The target was N(4)-acetylcytidine amidohydrolase: MLTKITFFERFEQDILSGAKTITLRNEAESHVFAGQILPVSTFEADRWFCDIKVIEVVPVLFSALTEQHAAQENMTLPELRRVIQEIYPGLEQLFQIHFCVVNTRAHPIN

The starting binder was a nanobody of 124 residues: QVQLQESGGGLVQPGSSLRLSCAASGFTFDNYDMHWVRQAPGKGPEWVSSISYDGSTTNYATSVKGRFSISRDNPSKTLYLQMNSLRPEDSAVYYCAAVPAGGLDNPSIIRNYRGQGTQVTVSS

Computed backbone of the complex, before any changes:
């Protein structure tokens, strides 16, 4: 039941360029569906910068994370694994949300 | 592991200044972006300010821009928030948070990388 999705500002350019198309979330933050359009904002400024379309949501075991998953987070795989276990101690399953940008123009206010 | 200790809060009158500190240990401080987040009773967390791992980039919430100043001292592993012209709506528990530079894209990680907080109360 997410009605928006938020990223740290340093990922804004990666998302807008299409270099970043995946985010890893825990179950609580995985309640989106294929075809859903979500407004995207920076966390730091709470500033809308694009809309994305959810392409798919795929469960991913922690043990099955790959270098490609880590590259999407601008990390090495060892770094990604360490950070995830620090944030979510004992977490065994994540959710890969695959998305694409569909709108970069601000919505009309009326 | 990551340990953060906020200090410098207090009870002050509107228009006053306070300087918050955050002492960090258990990690390589200058590999982390640092954030200040605040939470008032009955409200969700509100991001206040951030500073990059090397101090080169700072950002502020619109509500505090021009009144608050974030800084860091990497040799002493300390983060600061100078708060000027305090208003009653600034009353909250203030938390510092450490985020690995180039780390996860998900801001929800701030819940897991913050200290115990320091209370700021602005009241006449």
């Amino acid at each position: 039941m997410l009605t928006k999705i938020t990223f740290f500002e340093r990922f804004e350019q990666d998302i807008l360029s299409g270099a970043k198309t995946i985010t890893l979330r825990n179950e609580a933050e995985s309640h989106v569906f294929a075809g859903q359009i979500l407004p995207v904002s920076t966390f730091e400024a709470d500033r809308w910068f694009c809309d994305i379309k959810v392409i798919e949501v795929v469960p991913v075991l922690f043990s099955a994370l790959t270098e490609q998953h880590a590259a999407q987070e601008n990390m090495t795989l060892p770094e990604l694994r360490r950070v995830i276990q620090e944030i979510y101690p004992g977490l065994e399953q994540l959710f890969q949300i695959h998305f694409c940008v569909v709108n970069t123009r601000a919505h009309p206010i009326n | 592991q990551v340990q953060l200790q906020e200090s410098g809060g207090g009870l002050v009158q509107p228009g006053s200044s306070l300087r918050l500190s955050c002492a960090a240990s258990g990690f390589t401080f200058d590999n982390y972006d640092m954030h200040w987040v605040r939470q008032a009773p009955g409200k969700g967390p509100e991001w206040v300010s951030s500073i990059s791992y090397d101090g080169s980039t700072t950002n502020y919430a619109t509500s505090v821009k021009g009144r608050f100043s974030i800084s860091r001292d990497n040799p002493s592993k300390t983060l600061y928030l100078q708060m000027n012209s305090l208003r009653p709506e600034d009353s909250a528990v203030y938390y510092c948070a450490a985020v690995p530079a180039g780390g996860l894209d998900n801001p929800s990680i701030i819940r897991n990388y913050r200290g115990q907080g320091t209370q700021v109360t602005v009241s006449s």

Residues were numbered sequentially along each chain rather than by an antibody scheme. All structures and binding effects came from computation, not measurement.

The site combined charged and hydrophobic surfaces, engaged mainly by the nanobody's third complementarity-determining region (CDR3). Binder Asp105 formed salt bridges with target Lys20 and Arg25 and a hydrogen bond with Thr23. Binder Pro107 and Ile110 rested against the aromatic rings of target Phe8 and Phe43, while binder Leu104 met a helical surface bearing Glu73, Val83 and Ile87. From CDR1, Asp33 paired with target Arg10. Each trial applied replacements to the best design so far, called the template, and was judged against it.

## Trial 1: positions 104 and 105

Changing leucine 104 to lysine and aspartate 105 to alanine was predicted to be strongly deleterious. The variant could not be placed reliably on the target. Alanine lacked the carboxylate that had paired with target Lys20 and Arg25, and lysine brought charge to a position facing target Val83 and Ile87. Either could have been responsible.

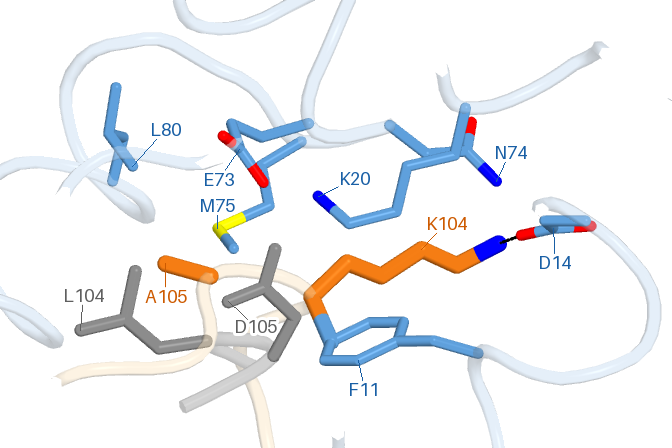
Leucine 104 to lysine and aspartate 105 to alanine, with old side chains gray, new ones orange, and target residues including Lys20 and Glu73 blue. Only one of the repeated predictions is pictured each time, with dashes for its possible hydrogen bonds; only those that persist from model to model count as bonds in the text.

## Trial 2: positions 104, 107 and 110

Leucine 104 to lysine, proline 107 to leucine and isoleucine 110 to tyrosine were together predicted to be severely deleterious. No dependable binding mode emerged. Besides repeating the added charge, the trial enlarged both residues lying against target Phe8 and Phe43, which may have crowded that surface.

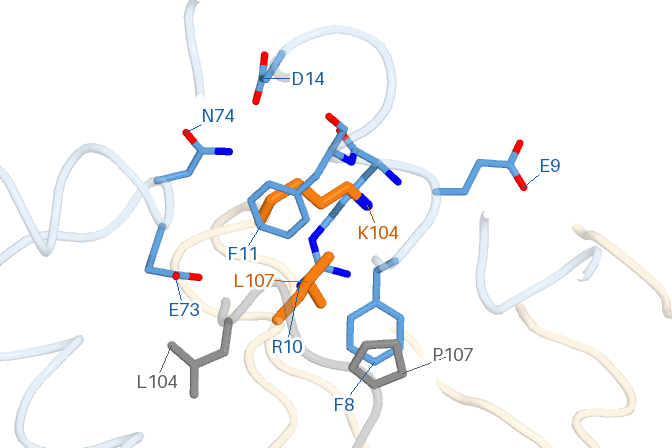
Leucine 104 to lysine and proline 107 to leucine, overlaid on the template's pose, with target Phe8, Arg10 and Glu73.

## Trial 3: positions 99, 105 and 112

The combination of valine 99 to threonine, aspartate 105 to asparagine and asparagine 112 to aspartate was predicted to be deleterious. Its contacts were uncertain. Neutral Asn105 could not have kept the aspartate's salt bridges, and Thr99 put a hydroxyl where valine had met target Phe8, but neither effect was isolated.

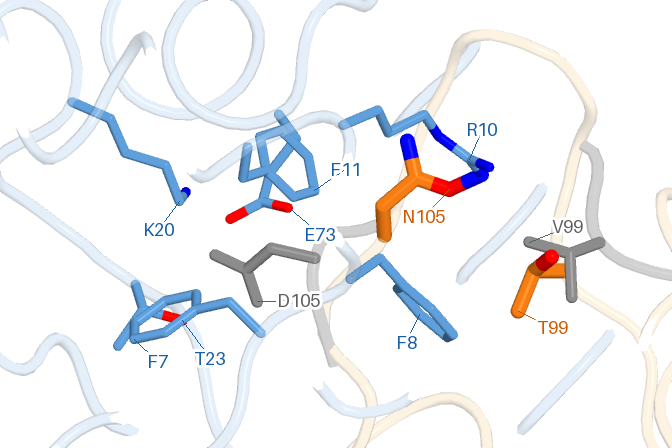
Aspartate 105 to asparagine and valine 99 to threonine, with target Phe8, Lys20 and Thr23.

## Trial 4: positions 106, 108 and 110

For asparagine 106 to aspartate, serine 108 to glycine and isoleucine 110 to phenylalanine, the predicted effect was strongly deleterious, and the complex was poorly defined. Binder Asn106 and Ser108 had both hydrogen-bonded to target Glu29. Removing their side-chain donors and setting a negative charge beside that glutamate offered one plausible explanation.

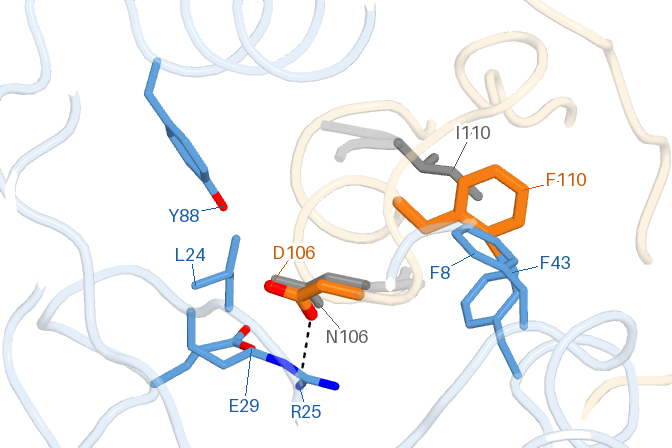
Asparagine 106 to aspartate and isoleucine 110 to phenylalanine, with target Phe8, Glu29 and Phe43.

## Trial 5: position 103

On its own, glycine 103 to valine was predicted to be highly deleterious. The glycine backbone had hydrogen-bonded to target Arg10, whereas the variant had no trustworthy placement. Valine branches immediately beside the backbone and may have restricted the shapes available to the loop.

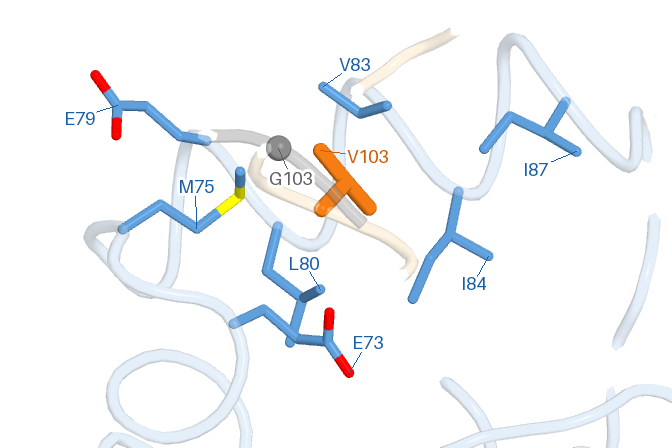
Glycine 103 to valine, with target Glu73, Met75 and Val83.

## Trial 6: positions 107 and 110

Proline 107 to glutamate, paired with isoleucine 110 to phenylalanine, was predicted to be deleterious. Proline had nestled against target Thr6, Phe7, Phe8 and Phe43, a largely aromatic patch probably ill suited to a carboxylate. The new geometry remained unresolved, as did the contribution of binder Phe110.

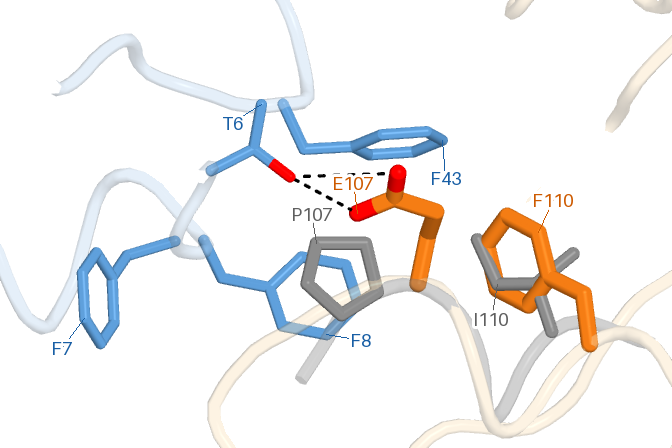
Proline 107 to glutamate and isoleucine 110 to phenylalanine, with target Thr6, Phe7, Phe8 and Phe43.

## Trial 7: position 107

The single replacement of proline 107 to serine was predicted to be strongly deleterious, leaving no convincing bound arrangement. This result isolated the proline's importance. Its ring probably both supplied a nonpolar surface for the aromatic patch and stiffened the loop, roles that a small polar residue would fill poorly.

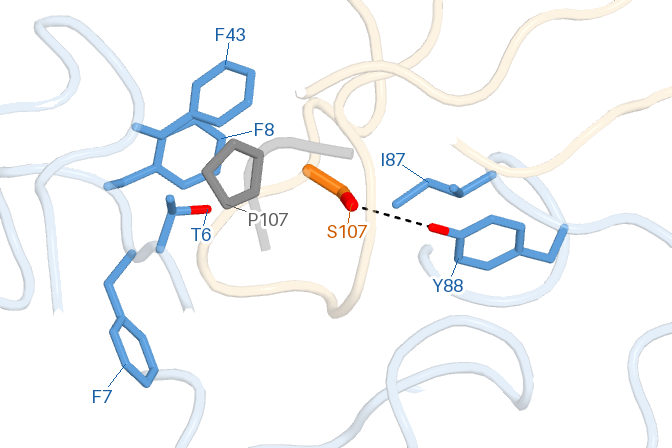
Proline 107 to serine, with target Thr6, Phe7, Phe8 and Phe43.

## Trial 8: position 59

In CDR2, asparagine 59 to arginine was predicted to be beneficial. Neither residue touched the target consistently, so the contacts did not explain the gain. The Arg59 variant became the template.

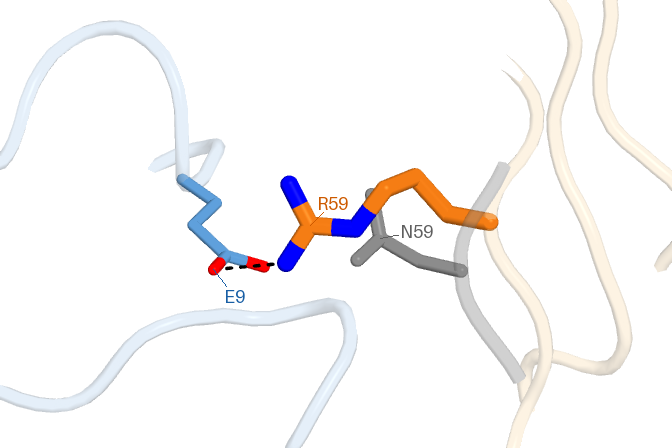
Asparagine 59 to arginine, with target Glu9.

## Trial 9: positions 59, 108 and 112

Arginine 59 to asparagine, serine 108 to glycine and asparagine 112 to histidine were jointly predicted to be deleterious. Histidine made fuller contact with target Tyr88, but glycine gave up the serine's hydrogen bond to target Glu29. That loss, or the reversal at position 59, may have outweighed any benefit.

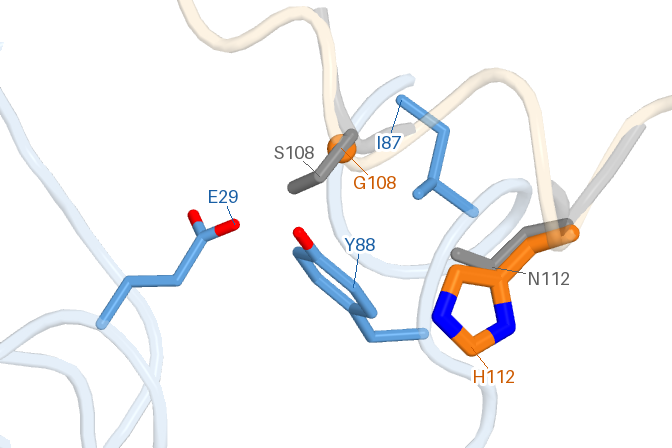
Asparagine 112 to histidine and serine 108 to glycine, with target Glu29, Ile87 and Tyr88.

## Trial 10: position 102

Changing glycine 102 to alanine had a deleterious predicted effect. Alanine settled against target Met75, which glycine had only grazed, but binder Leu104 lost contact with target Val83. Even an added methyl group apparently disturbed the seating of neighboring residues.

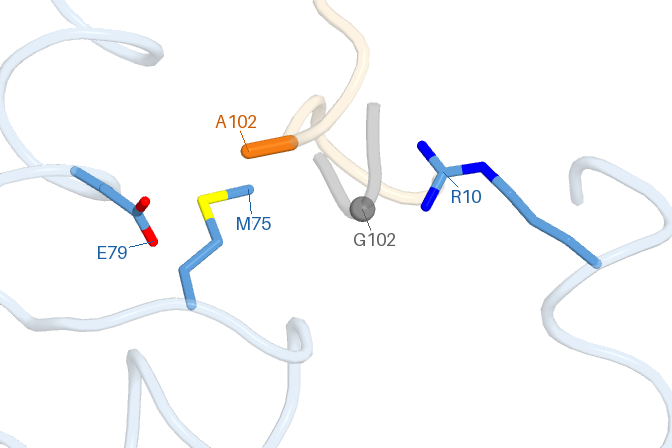
Glycine 102 to alanine, with target Arg10, Met75 and Glu79.

## Trial 11: positions 99, 107 and 110

This trial combined valine 99 to glutamine, proline 107 to tyrosine and isoleucine 110 to tryptophan, and was predicted to be severely deleterious. The original residues had all converged on target Phe8. Their larger successors may not have fitted around its ring, although no reliable structure was available to confirm this.

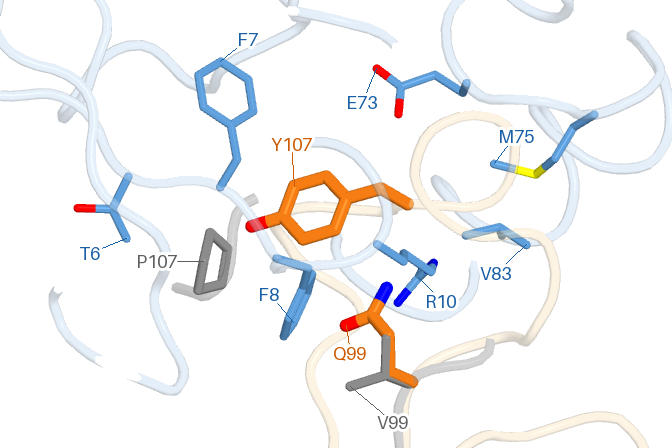
Proline 107 to tyrosine and valine 99 to glutamine, overlaid on the template's pose, with target Phe7, Phe8 and Arg10.

## Trial 12: positions 99, 105 and 107

Valine 99 to methionine, aspartate 105 to phenylalanine and proline 107 to lysine were predicted to be highly deleterious as a set. The binder's placement became uncertain, plausibly because both the charge facing target Lys20 and Arg25 and the proline on the aromatic patch were gone.

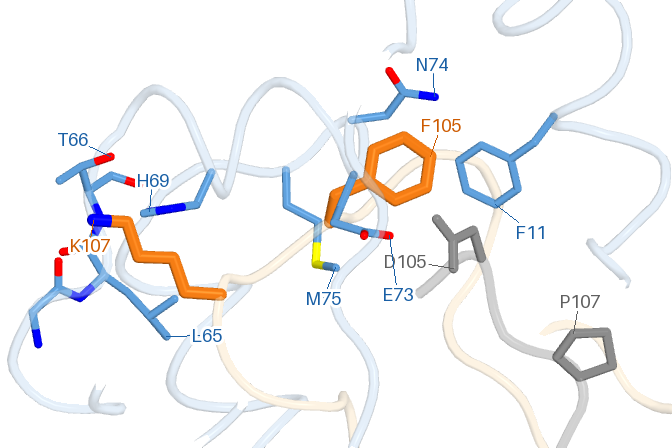
Aspartate 105 to phenylalanine and proline 107 to lysine, overlaid on the template's pose, with target Phe11, His69 and Glu73.

## Trial 13: positions 104 and 106

With leucine 104 to isoleucine and asparagine 106 to serine, the predicted effect was strongly deleterious. Leucine had reached target Glu73, Met75, Val83 and Ile87, but isoleucine retained only Val83. Serine stayed against target Arg25 without the hydrogen bond to Glu29. The binder also shifted, and its Ile109 left target Ile87. The lost packing suggested that shape mattered at position 104, although the replacements were not tested separately.

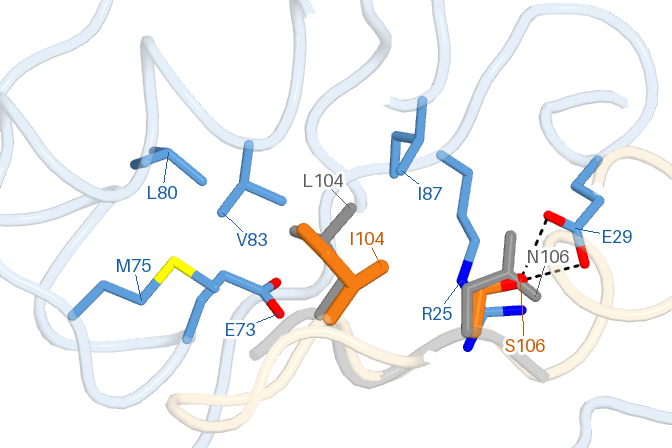
Leucine 104 to isoleucine and asparagine 106 to serine, with target Arg25, Glu29, Val83 and Ile87.

## Trial 14: positions 59, 105 and 107

Together, arginine 59 to asparagine, aspartate 105 to isoleucine and proline 107 to valine were predicted to be severely deleterious. No well-defined complex resulted. Isoleucine could not reproduce the aspartate's salt bridges, and valine, though nonpolar, lacked proline's backbone constraint. Both may have added to the cost of losing binder Arg59.

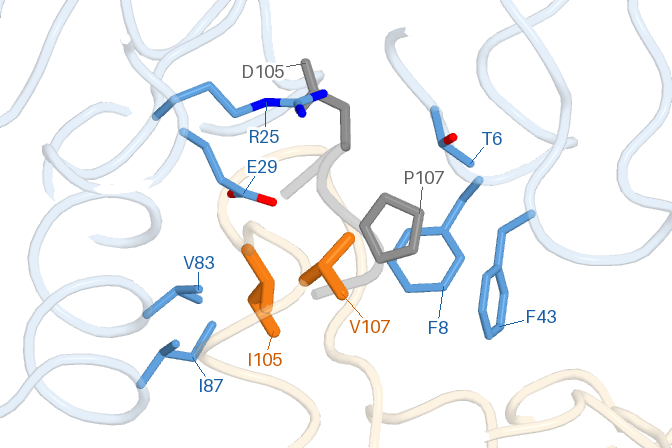
Aspartate 105 to isoleucine and proline 107 to valine, overlaid on the template's pose, with target Phe8, Arg25 and Phe43.

## Trial 15: positions 59, 103 and 106

The combination of arginine 59 to asparagine, glycine 103 to leucine and asparagine 106 to serine was predicted to be beneficial. The binder shifted on the site. Whereas glycine had bonded to target Arg10, Leu103 lay against target Ile22, Leu24 and Gln72, with backbone hydrogen bonds to Leu24 and Glu73. Binder Ser106 kept the contact with target Arg25 and, this time, the bond to Glu29. Binder Gly102 and Leu104 gained backbone hydrogen bonds to target Lys20 and Glu73, respectively, while packing against target Val83 was lost.

Leucine branches farther from the backbone than the valine of trial 5, which may have let the loop reach this new hydrophobic surface. No variant isolated its contribution, however. All three replacements passed into the template.

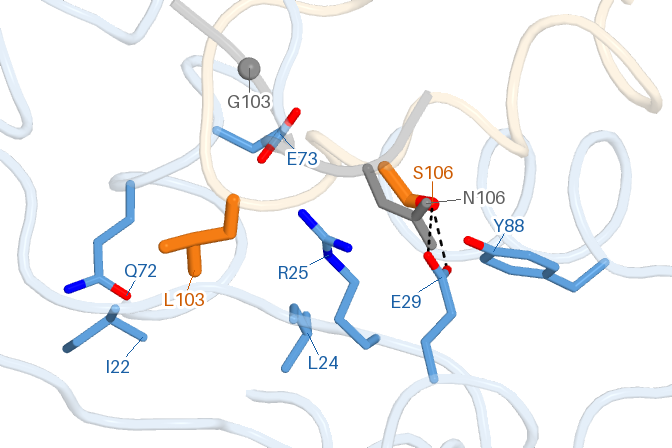
Glycine 103 to leucine and asparagine 106 to serine, with the earlier binder overlaid on the variant's pose beside target Ile22, Leu24, Glu29 and Gln72.

## Trial 16: positions 102 and 104

Glycine 102 to histidine and leucine 104 to threonine were predicted to be strongly deleterious as a pair. Glycine had made backbone hydrogen bonds with target Lys20 and Glu73, and leucine had rested against Glu73 and Ile84. New contacts could not be assigned, but histidine may have crowded the loop while threonine offered less nonpolar surface.

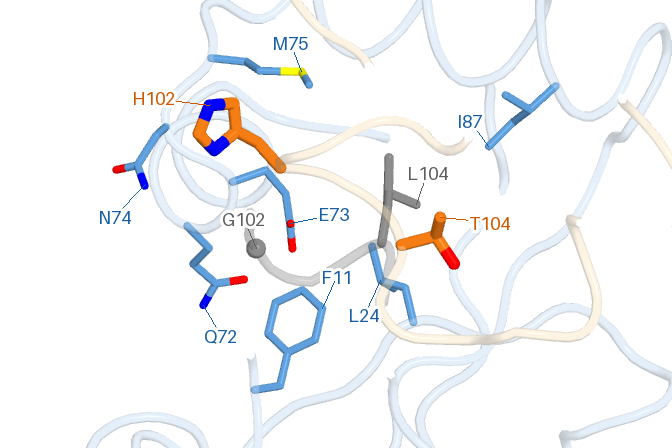
Glycine 102 to histidine and leucine 104 to threonine, with target Glu73, Met75 and Ile87.

## Trial 17: positions 53 and 111

For tyrosine 53 to aspartate and arginine 111 to tyrosine, the predicted effect was strongly beneficial. Neither original residue had made a lasting contact. Asp53, in CDR2, now formed a salt bridge with target Arg10, which also gained contact with binder Ala101, while Tyr111 merely brushed target Phe43. Some contacts lapsed, including the hydrogen bond from binder Ser108 to target Glu29. The new charge pair was the most evident explanation, although removing Arg111 could also have helped. Both replacements entered the template.

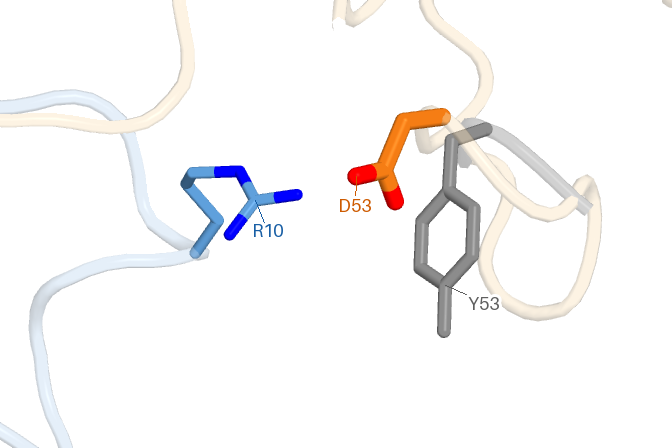
Tyrosine 53 to aspartate, with target Arg10.

## Trial 18: positions 28, 107 and 111

Threonine 28 to lysine, proline 107 to alanine and tyrosine 111 to glutamine were collectively predicted to be highly deleterious. The binding mode was no longer clear. Because binder Thr28 and Tyr111 had only skimmed the target, loss of the proline was the likeliest cause, consistent with trial 7.

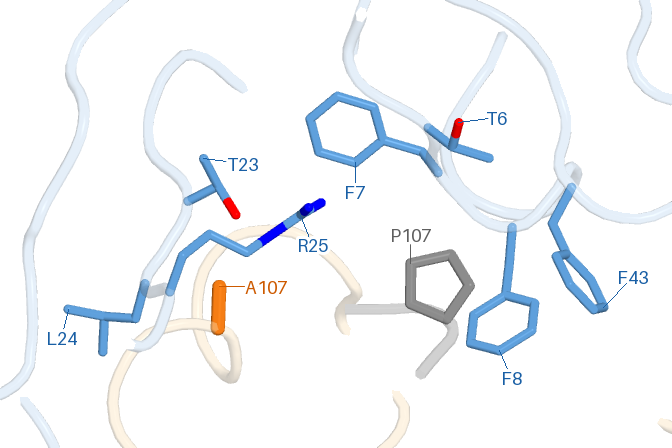
Proline 107 to alanine, overlaid on the template's pose, with target Thr6, Phe7, Phe8 and Phe43.

## Trial 19: position 50

In CDR2, serine 50 to arginine was predicted to be deleterious. Serine had scarcely reached target Glu44, whereas arginine formed salt bridges with both Glu9 and Glu44, and further contacts appeared nearby. However, binder Ala101 lost its packing with target Arg10, as did binder Pro107 with target Phe7. These losses, or the cost of stripping water from charged groups, may have outweighed the additions.

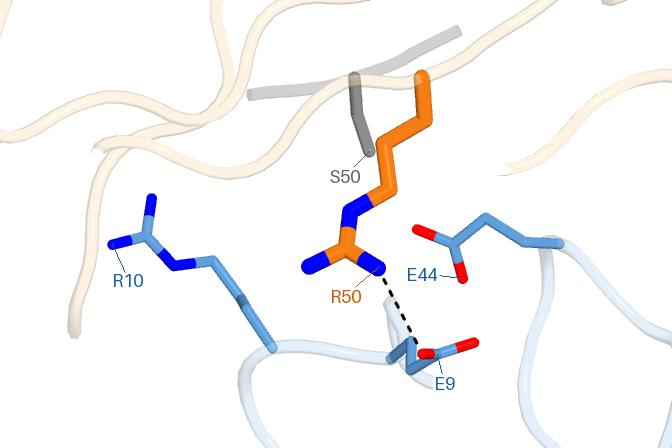
Serine 50 to arginine, with target Glu9, Arg10 and Glu44.

## The resulting design

The best design overall was the template from trial 17: QVQLQESGGGLVQPGSSLRLSCAASGFTFDNYDMHWVRQAPGKGPEWVSSISDDGSTTNYATSVKGRFSISRDNPSKTLYLQMNSLRPEDSAVYYCAAVPAGLLDSPSIIYNYRGQGTQVTVSS

It carried tyrosine 53 to aspartate, glycine 103 to leucine, asparagine 106 to serine and arginine 111 to tyrosine. Relative to the starting nanobody, this set was predicted to be strongly beneficial, and the interface was modelled with confidence.

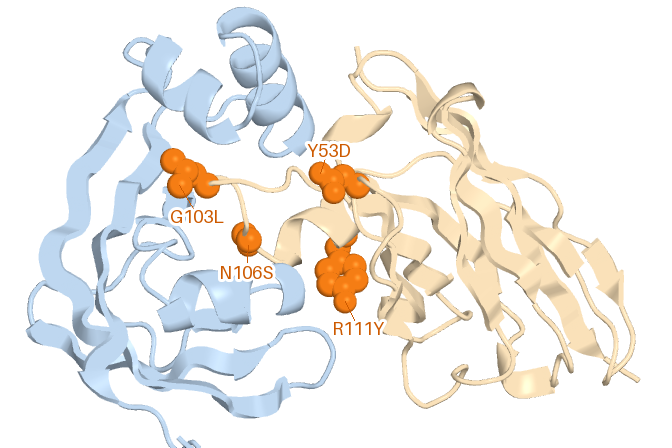
The final complex, with the target pale blue, the binder pale orange and side chains differing from the start as orange spheres.

The predictions favored an interface carried by CDR3, with proline at position 107 on the target's aromatic patch and aspartate at 105 between target Lys20 and Arg25. Every variant that replaced either fared worse, although only the proline was tested alone. Aliphatic Val99 and Ile110 completed the binder's cover of target Phe8. The preferred loop also had glycine at 102, leucines at 103 and 104 facing target Leu24 and Ile84, respectively, and a neutral hydrogen-bond donor at 106 for target Glu29. Outside CDR3, it was supported by aspartates at 33 and 53, which complemented target Arg10.

The predictions disfavored added bulk at binder position 102, valine at 103 and arginine at 50, despite the arginine's new salt bridges. On the less direct evidence of combined replacements, they also argued against charged or beta-branched residues at 104, loss of the negative charge at 105, and aromatic side chains at 110.